User: The target is a cyclophilin-like domain-containing protein from bacteria, and the binder is an antibody Fv with a heavy and a light chain. Residues are numbered sequentially along each chain.

Target: MDIRVTLDGRAVEADVNDSPAARDLATLLPLTLELRDFDGTERIGYPPRELTTEGAPAPVAARVGDIAYYVPWGNLALFHRDGPSASADLLVLGHIDAAPDRLAGAGRITIEAAS

Starting design, heavy then light chain: VH: EVQLQESGPSLVKPSQTLSLTCSVTGDSVSSEAWSWIRKFPGNKLEYMGYILSDGSAGYHPSLKSRISITRDTSKNQYYLQLNSVTTEDTATYYCARVKGDYWGQGTSVTVSS VL: DIVLTQSPATLSVTPGDSVSLSCRASQSIESVLHWYQQKSHESPRLLIKYASTLMSGIPSRFSGSGSGTDFTLSINSVETEDFGMYFCQQNYDRPVTFGGGTKLEIK

Computed backbone of the complex, before any changes:
Amino acid sequence: MDIRVTLDGRAVEADVNDSPAARDLATLLPLTLELRDFDGTERIGYPPRELTTEGAPAPVAARVGDIAYYVPWGNLALFHRDGPSASADLLVLGHIDAAPDRLAGAGRITIEAAS
Amino acid sequence: EVQLQESGPSLVKPSQTLSLTCSVTGDSVSSEAWSWIRKFPGNKLEYMGYILSDGSAGYHPSLKSRISITRDTSKNQYYLQLNSVTTEDTATYYCARVKGDYWGQGTSVTVSS
Amino acid sequence: DIVLTQSPATLSVTPGDSVSLSCRASQSIESVLHWYQQKSHESPRLLIKYASTLMSGIPSRFSGSGSGTDFTLSINSVETEDFGMYFCQQNYDRPVTFGGGTKLEIK
């Protein structure tokens, strides 16, 4: 699925996968989230509701640039460092192609469907 | 359906360790995140901490030096250990799913000499 | 720590009245505010997540609104089963915190 992402109002290349949670995220677009640091590894923001966990694929480890959904707390996470080992708690939804420093400093993300 | 049940002592002496068990049925303790929350006299709630599906735990900063949350996946249980209790730890203790949708019935613990 | 201040502390009403309960955060928590009900001798019951999303099985007379720092739980036409304590909770930042509660009681 094709999306358009801006970080602090500037476009970045990004995509989301075809997982059920990624499709569920697409129903919320356009989405603007304020971001804040979490634990020095990720920027987090909260969508307006929880995403589905049904039909989730096998967990994968989060890597720099990944957009993920953290199930226990219901937040999106943008990783600017490699994240934890694969866990059912963390659903990787897609990837943002931006330098780690740009990800680490991001204060706002906007996600829109590409027409 | 998911059910949680707290168990443990109702009376603990000051300076001792409070140990509580949450027994989970209808869900796997290793597939979700689980929390301990307490309600003080006067109806004040405190979110004590949680344990995640990978076994890692997070704690309220004011409790961090004396709290431990652990689990036993073979028994489908998770545990609260609170060291060096005082009368200020007198409360009703709840286990709950972090999502907030399932709670145990609560267990009343009094800390008294 | 993010402080949640609930007001009023006690609200006395007659069944059939409509009421609003306030929760104010010490800083913006966006919409990451949840509402619980706790009746005497019962466990907390989750009513609303993310300020306005009503949980499955909760009567439609309950609704929530607000964002940022000011949040409201509304009960349209209070029923006798609604009396009890109401707590707000923020899950925006650690530590997770609760408001001090509002007691909804019969007049």

How does this design sit on the target?

Reply: Every structure and ranking discussed here is computed, not measured, so whether any of these designs really binds is unknown. In the model, the target's Trp73 and Pro72 lie in a loop at the centre. Heavy-chain Tyr50 and Val98 pack against Trp73, as do light-chain Asn91, Arg94 and Val96, while heavy-chain Ala33, Leu52 and Val98 cover Pro72. At one edge, heavy-chain Ser53 hydrogen-bonds to the target's Ser87 and Asp89, with heavy-chain Asp54 bringing a like charge close to that Asp89. At the other edge, light-chain Tyr92 and Asp93 meet the target's Arg36, light-chain Lys49 forms a salt bridge with Glu50, and light-chain Tyr50 packs on Pro48, Arg49 and Glu50.

User: The first trial pairs two light-chain replacements, E30D/Y92F, in CDR-L1 and CDR-L3. How does it fare?

Reply: It ranks far worse than the starting design, which stays the running best. Before, light-chain Glu30 packs on the target's Glu34, while light-chain Tyr92 packs on Arg36 and Tyr46 and bonds to Arg36 through its backbone. Afterwards the model can't place either new residue with confidence. Both replacements are conservative, the contacts don't explain so large a drop, and the pair can't show which one matters.

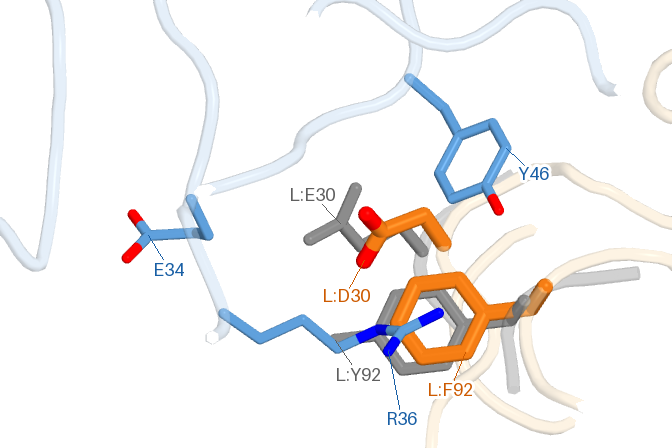
Light-chain E30D/Y92F, with the old side chains in gray, the new ones in orange and the target's Glu34, Arg36 and Tyr46 in blue. These views use one predicted model apiece and draw its polar contacts as dashes; the discussion ignores those that don't recur across predictions.

User: What about heavy-chain S53D/K99G, one replacement in CDR-H2 and one in CDR-H3?

Reply: Predicted binding is far weaker, and the starting design is kept. Heavy-chain Ser53 begins with hydrogen bonds to the target's Ser87 and Asp89, whereas heavy-chain Lys99 only grazes Val71. With both changed, neither residue has a dependable position. A likely contributor is charge, since an aspartate at 53 would put a second negative group near Asp89, but the trial doesn't separate the two replacements.

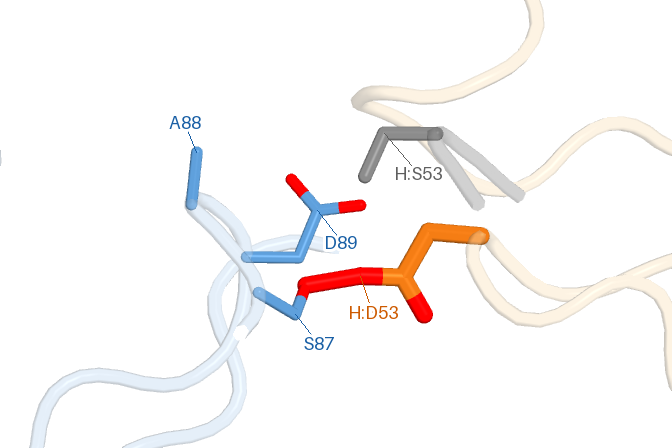
Heavy-chain S53D beside the target's Ser87, Ala88 and Asp89.

User: Next is heavy-chain Y50K, in CDR-H2, where the tyrosine packs on the target's Trp73.

Reply: This variant ranks far worse than the running best, so the tyrosine stays. The packing on Trp73 is no longer reliably modelled, and the lysine has no trustworthy placement. A charged, flexible chain is probably a poor substitute for a large, mostly nonpolar one against tryptophan.

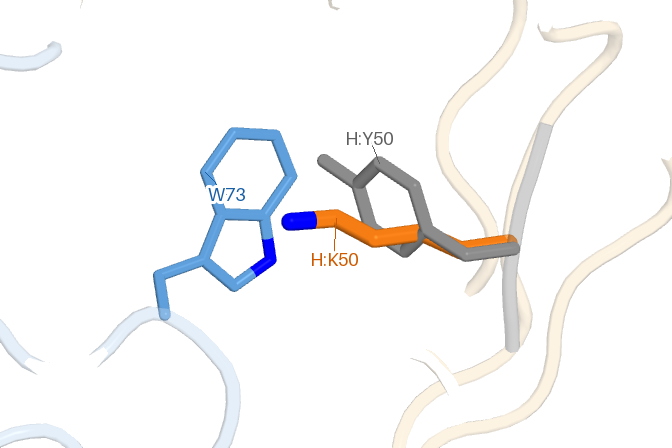
Heavy-chain Y50K, laid onto the earlier design's pose, with the target's Trp73.

User: How does light-chain N91T do? That residue is in CDR-L3, also against Trp73.

Reply: Predicted binding is far stronger, and N91T is carried forward in a new running best. The threonine still packs on the target's Trp73. However, the backbone hydrogen bond from position 91 to Tyr46 disappears, and so does the salt bridge between light-chain Asp93 and the target's Arg36. On paper the contacts get poorer, so they don't explain the gain.

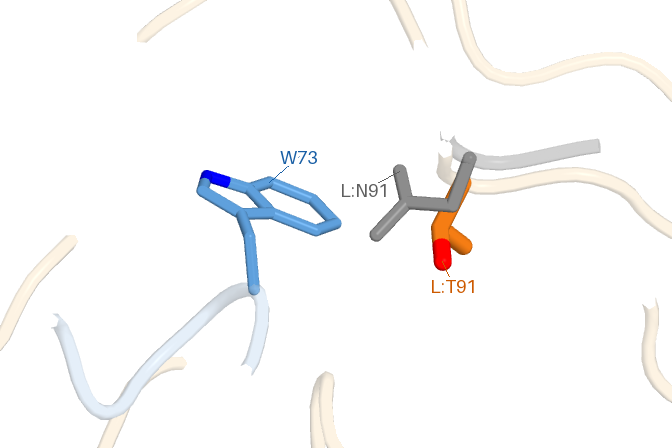
Light-chain N91T with the target's Trp73.

User: With Thr91 in place, what does heavy-chain Y50I do?

Reply: It ranks about the same as the running best, and it isn't adopted. Isoleucine takes over the packing on the target's Trp73, though light-chain Arg94 no longer packs there. Isoleucine is smaller than tyrosine and has no ring, but it is nonpolar and still bulky, which may be enough for this spot.

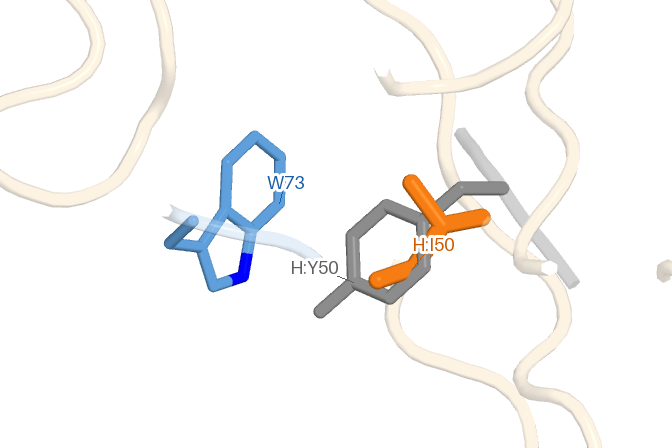
Heavy-chain Y50I with the target's Trp73.

User: And heavy-chain L52R with light-chain Y50K, both in second CDR loops?

Reply: The double variant ranks far worse, leaving the running best unchanged. Heavy-chain Leu52 had been packing on the target's Pro72, and light-chain Tyr50 on Pro48, Arg49 and Glu50. Neither replacement is confidently positioned. Two positive charges replace two largely nonpolar contacts, which may be the trouble, but this trial alone can't say which position is responsible.

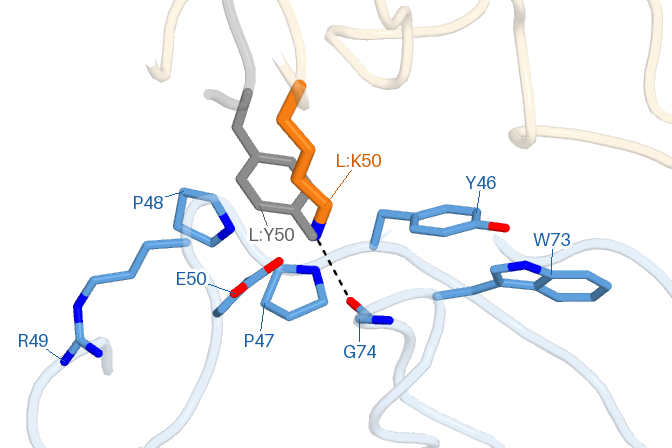
Light-chain Y50K with the target's Tyr46, Pro47, Pro48, Arg49, Glu50, Trp73 and Gly74.

User: Then what happens with heavy-chain L52R by itself?

Reply: Predicted binding is far weaker again, and Leu52 is retained. The arginine alone is enough to cost the model its confidence in the pose, so the previous result doesn't need the light-chain replacement, whose own effect remains unknown. The likely reason is that a charged side chain replaces a nonpolar one facing Pro72.

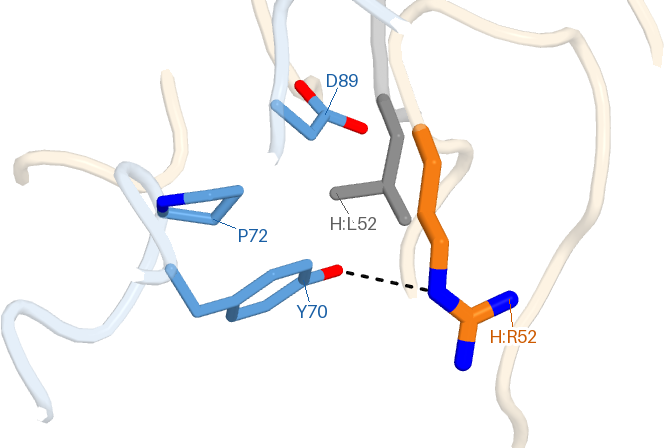
Heavy-chain L52R with the target's Tyr70, Pro72 and Asp89.

User: Heavy-chain Asp54 sits in CDR-H2 with its negative charge near the target's Asp89. What does D54T do?

Reply: It ranks worse, though not drastically so, and Asp54 stays. Threonine takes away the like charge but makes only slight contact with the target's Ser87 and Asp89. Light-chain Arg94 also stops packing on Trp73, as it did in the Y50I trial without any change in rank. Relieving an apparent repulsion would be expected to help, so the contacts leave this result unexplained.

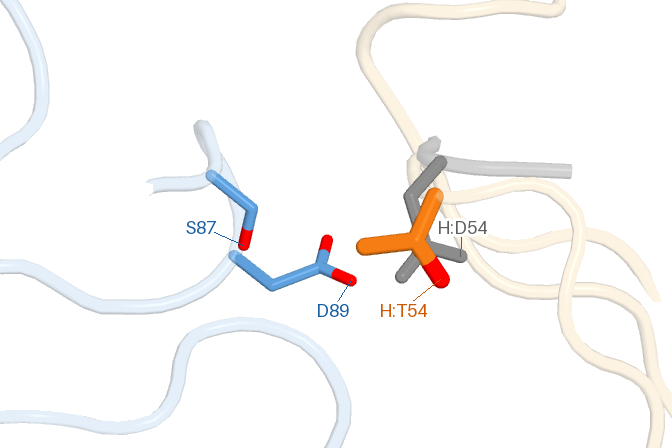
Heavy-chain D54T with the target's Ser87 and Asp89.

User: The next trial combines heavy-chain L52V with light-chain Y92E. What is the outcome?

Reply: Predicted binding is weaker than in the running best, so neither replacement is kept. Heavy-chain Val52 still packs on the target's Pro72 and also reaches Asp89. Light-chain Glu92 gains a salt bridge with Arg36 and keeps the backbone hydrogen bonds to Arg36 and Tyr46, but gives up tyrosine's side-chain hydrogen bond to Arg36 and its packing on Tyr46. Light-chain Asp93 gains a salt bridge with Arg36 too. One reading is that added charge doesn't repay the lost aromatic ring, though the two replacements can't be separated.

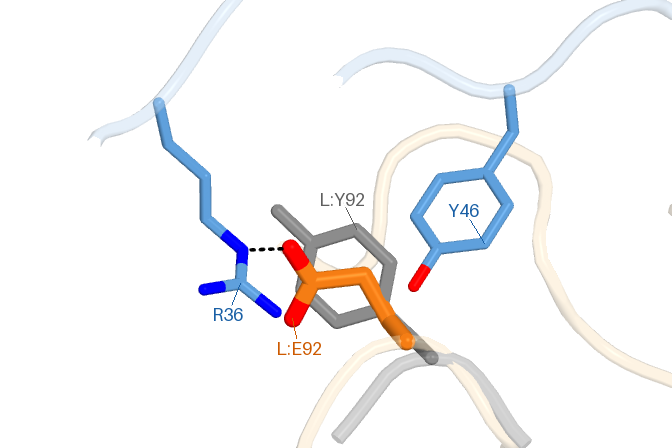
Light-chain Y92E with the target's Arg36 and Tyr46.

User: Light-chain position 91 comes up again, now as T91S.

Reply: The ranking is about the same, and the running best keeps its threonine. Serine also packs on the target's Trp73, and light-chain Asp93 regains its salt bridge with Arg36. Both residues are small, so position 91 seems to tolerate either, and the extra salt bridge brings no visible benefit.

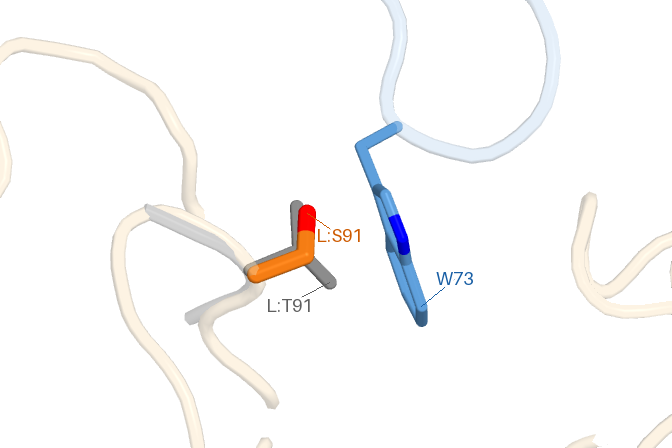
Light-chain T91S with the target's Trp73.

User: What of light-chain Y92D, a single replacement beside the target's Arg36?

Reply: It ranks far worse, and Tyr92 remains. In the running best this tyrosine packs on the target's Arg36 and Tyr46, and hydrogen-bonds to Arg36 through both backbone and side chain. The aspartate has no settled placement. Opposite charges alone evidently don't rescue it in the model, probably because aspartate is small and lacks the ring.

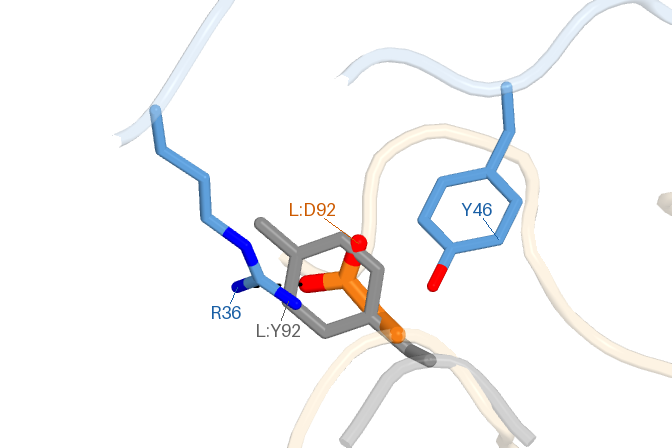
Light-chain Y92D with the target's Arg36 and Tyr46.

User: How does heavy-chain S53Y compare, back at the edge near Asp89?

Reply: Predicted binding is far weaker, and the serine is kept. Ser53 hydrogen-bonds to the target's Asp89 through both its backbone and its side chain, and the variant has no pose reliable enough to show those bonds surviving. Size is the plausible problem, because tyrosine is far larger than serine.

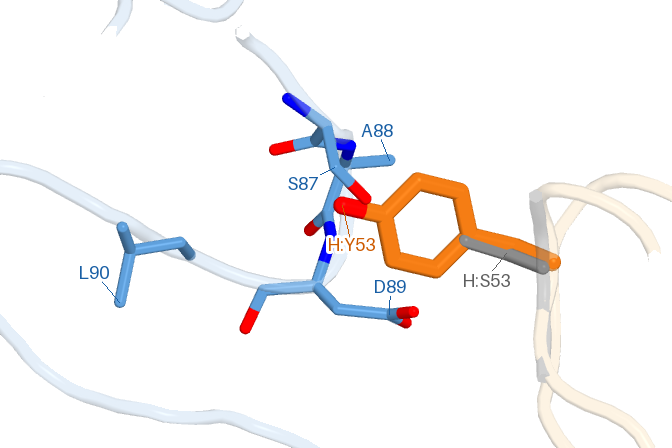
Heavy-chain S53Y, laid onto the earlier design's pose, with the target's Ser87, Ala88, Asp89 and Leu90.

User: Now heavy-chain S53T with light-chain R94P, the latter in CDR-L3.

Reply: The pair ranks better, and both replacements are carried forward. Heavy-chain Thr53 keeps the hydrogen bonds to the target's Asp89, adds one to Ser87, and packs on Ala88 and Asp89. Light-chain Pro94 has no lasting contact with the target, so Arg94's packing on Trp73 is gone, while light-chain Asp93 regains its salt bridge with Arg36. Threonine's extra methyl group, with its hydroxyl retained, may account for the fuller contact at 53, but the gain belongs to the pair.

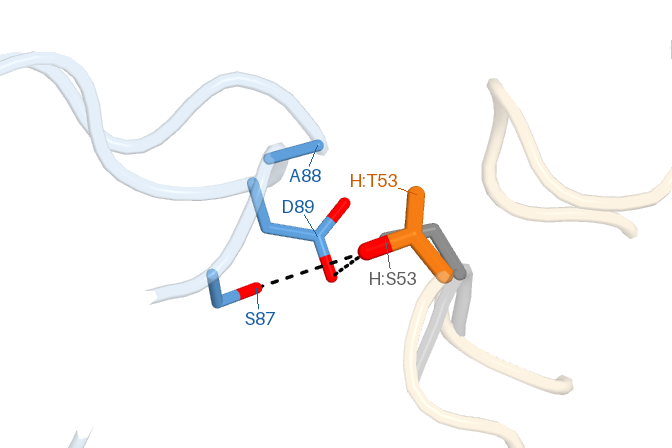
Heavy-chain S53T with the target's Ser87, Ala88 and Asp89.

User: What does heavy-chain L52K/T53N do to that new running best?

Reply: It ranks far worse, so Leu52 and Thr53 both stay. Leucine's packing on the target's Pro72 and threonine's contacts with Ser87, Ala88 and Asp89 all lose their confident modelling. Lysine puts a charge where a nonpolar chain had met proline, a likely cause given what L52R does alone. The share due to asparagine is unknown.

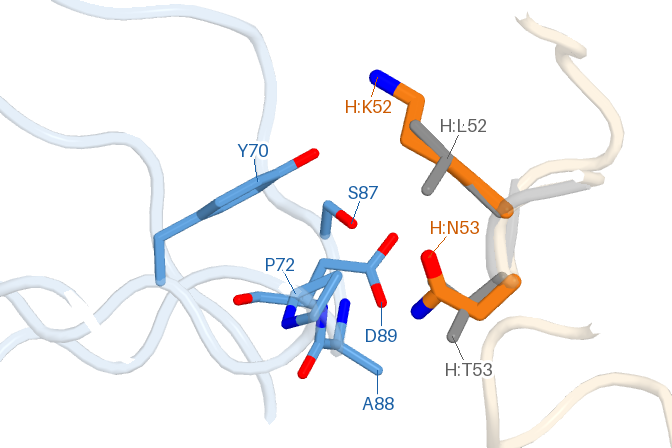
Heavy-chain L52K/T53N, laid onto the earlier design's pose, with the target's Tyr70, Pro72, Ser87, Ala88 and Asp89.

User: Heavy-chain position 50 returns as Y50S. How does that one rank?

Reply: Far worse than the running best, which therefore keeps Tyr50. Serine has only marginal contact with the target's Trp73. Elsewhere, heavy-chain Thr53 stops packing on Ala88, and heavy-chain Asp54 again brings its like charge close to Asp89. Serine is probably too small and polar to cover the tryptophan, which fits with bulky isoleucine holding its rank here.

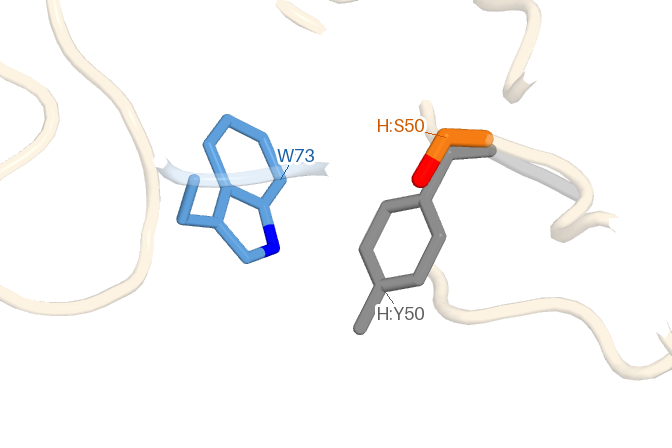
Heavy-chain Y50S with the target's Trp73.

User: Next come heavy-chain W34R, in CDR-H1, and light-chain M55Q, in CDR-L2.

Reply: Together they rank better, and both join the running best. None of the four side chains, old or new, has a steady contact with the target. The interface therefore offers no explanation, and the trial can't divide the gain between the two replacements.

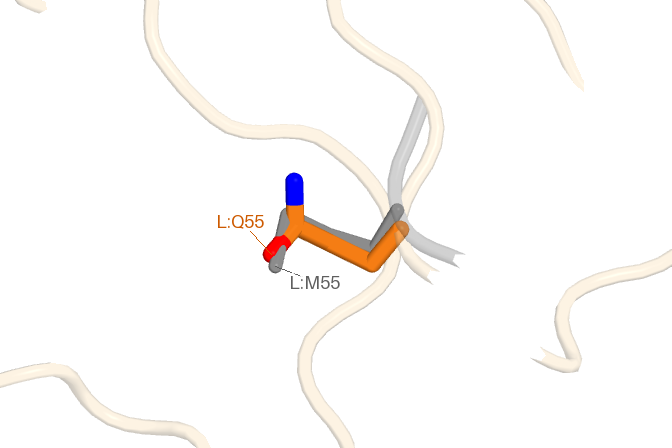
Light-chain M55Q, with no target residue close enough to be drawn.

User: What does light-chain Y92W do, keeping a ring at that position?

Reply: It ranks about the same, and the running best keeps Tyr92. Tryptophan retains the backbone hydrogen bond to the target's Arg36 and the packing on it, but loses the side-chain hydrogen bond to Arg36 and the packing on Tyr46. A large aromatic side chain seems to be what matters most here, with the hydroxyl's bond dispensable in this variant.

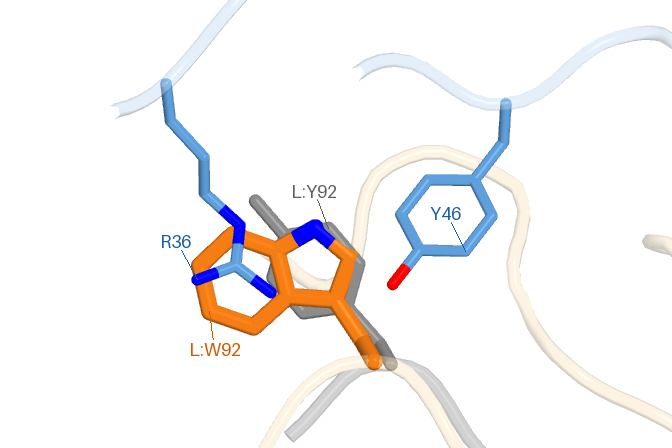
Light-chain Y92W with the target's Arg36 and Tyr46.

User: And light-chain T53V, in CDR-L2 near the target's Pro48?

Reply: Predicted binding is stronger, and T53V is carried forward. Threonine's side chain had hydrogen-bonded to the backbone of Pro48, whereas valine only lightly touches Pro48 and Arg49. Meanwhile, light-chain Tyr50 gains packing on Glu50, and light-chain Tyr92 gains a backbone hydrogen bond to Tyr46. These gains may outweigh the lost bond, though the contacts don't prove it.

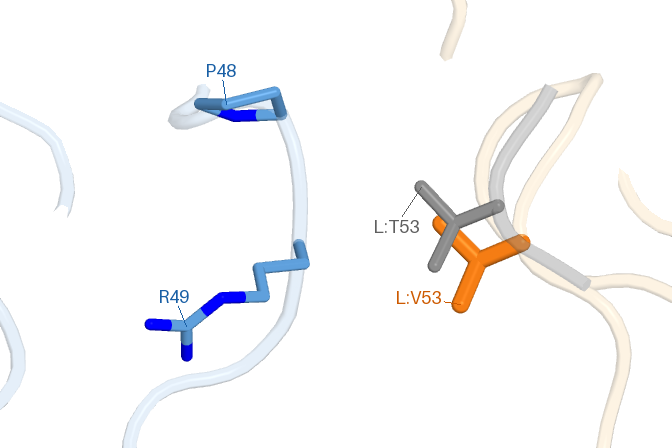
Light-chain T53V with the target's Pro48 and Arg49.

User: Where does that leave the design?

Reply: The trials end there, and this running best is the overall best. It carries heavy-chain W34R/S53T and light-chain T53V/M55Q/N91T/R94P, and it ranks far better than the start, with a confidently predicted interface.

Final design, heavy then light chain: VH: EVQLQESGPSLVKPSQTLSLTCSVTGDSVSSEARSWIRKFPGNKLEYMGYILTDGSAGYHPSLKSRISITRDTSKNQYYLQLNSVTTEDTATYYCARVKGDYWGQGTSVTVSS VL: DIVLTQSPATLSVTPGDSVSLSCRASQSIESVLHWYQQKSHESPRLLIKYASVLQSGIPSRFSGSGSGTDFTLSINSVETEDFGMYFCQQTYDPPVTFGGGTKLEIK

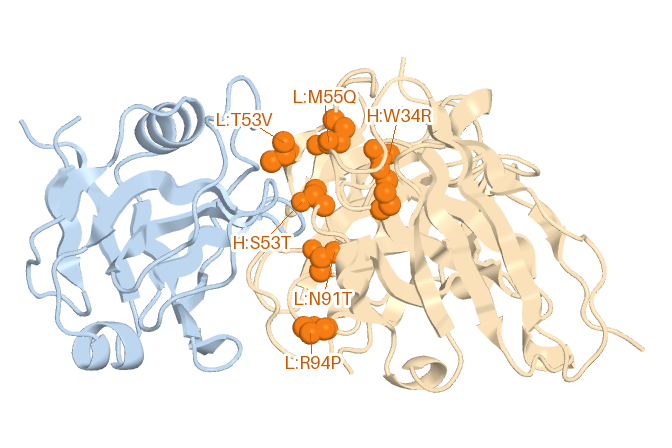
The whole final complex, with the target in pale blue, the binder in pale orange and the side chains that differ from the start as orange spheres.

User: So what does this target want from a binder?

Reply: The predictions favor a nonpolar centre over the target's Pro72 and Trp73. Heavy-chain position 50 needs bulk against Trp73: tyrosine and isoleucine rank alike, while lysine and serine do far worse. Heavy-chain position 52 should stay nonpolar against Pro72. Arginine alone is very costly there, lysine fails in a pair, and valine keeps the contact, though its own effect on rank is unresolved.

Around that centre, heavy-chain position 53 favors a small hydroxyl side chain facing Ser87 and Asp89. Threonine is in the best design, although its gain came jointly with R94P. Tyrosine is best avoided, and aspartate and asparagine appear only in failed pairs. Next to it, Asp54 is better kept than changed to threonine, for reasons the contacts don't reveal.

On the light chain, position 92 favors a large aromatic residue by Arg36 and Tyr46. Tyrosine and tryptophan rank alike and aspartate fails, while glutamate and phenylalanine were tried only in losing pairs. Position 91 accepts threonine or serine against Trp73, both predicted to be well ahead of asparagine. Valine is favored at position 53. Light-chain Lys49 and Asp93 pair with Glu50 and Arg36 in the final model, but neither was varied, and Asp93's salt bridge comes and goes without tracking rank.

Finally, W34R/M55Q shows that predicted gains can come from residues that don't touch the target, so a contact list is a guide to this interface, not a full account of it.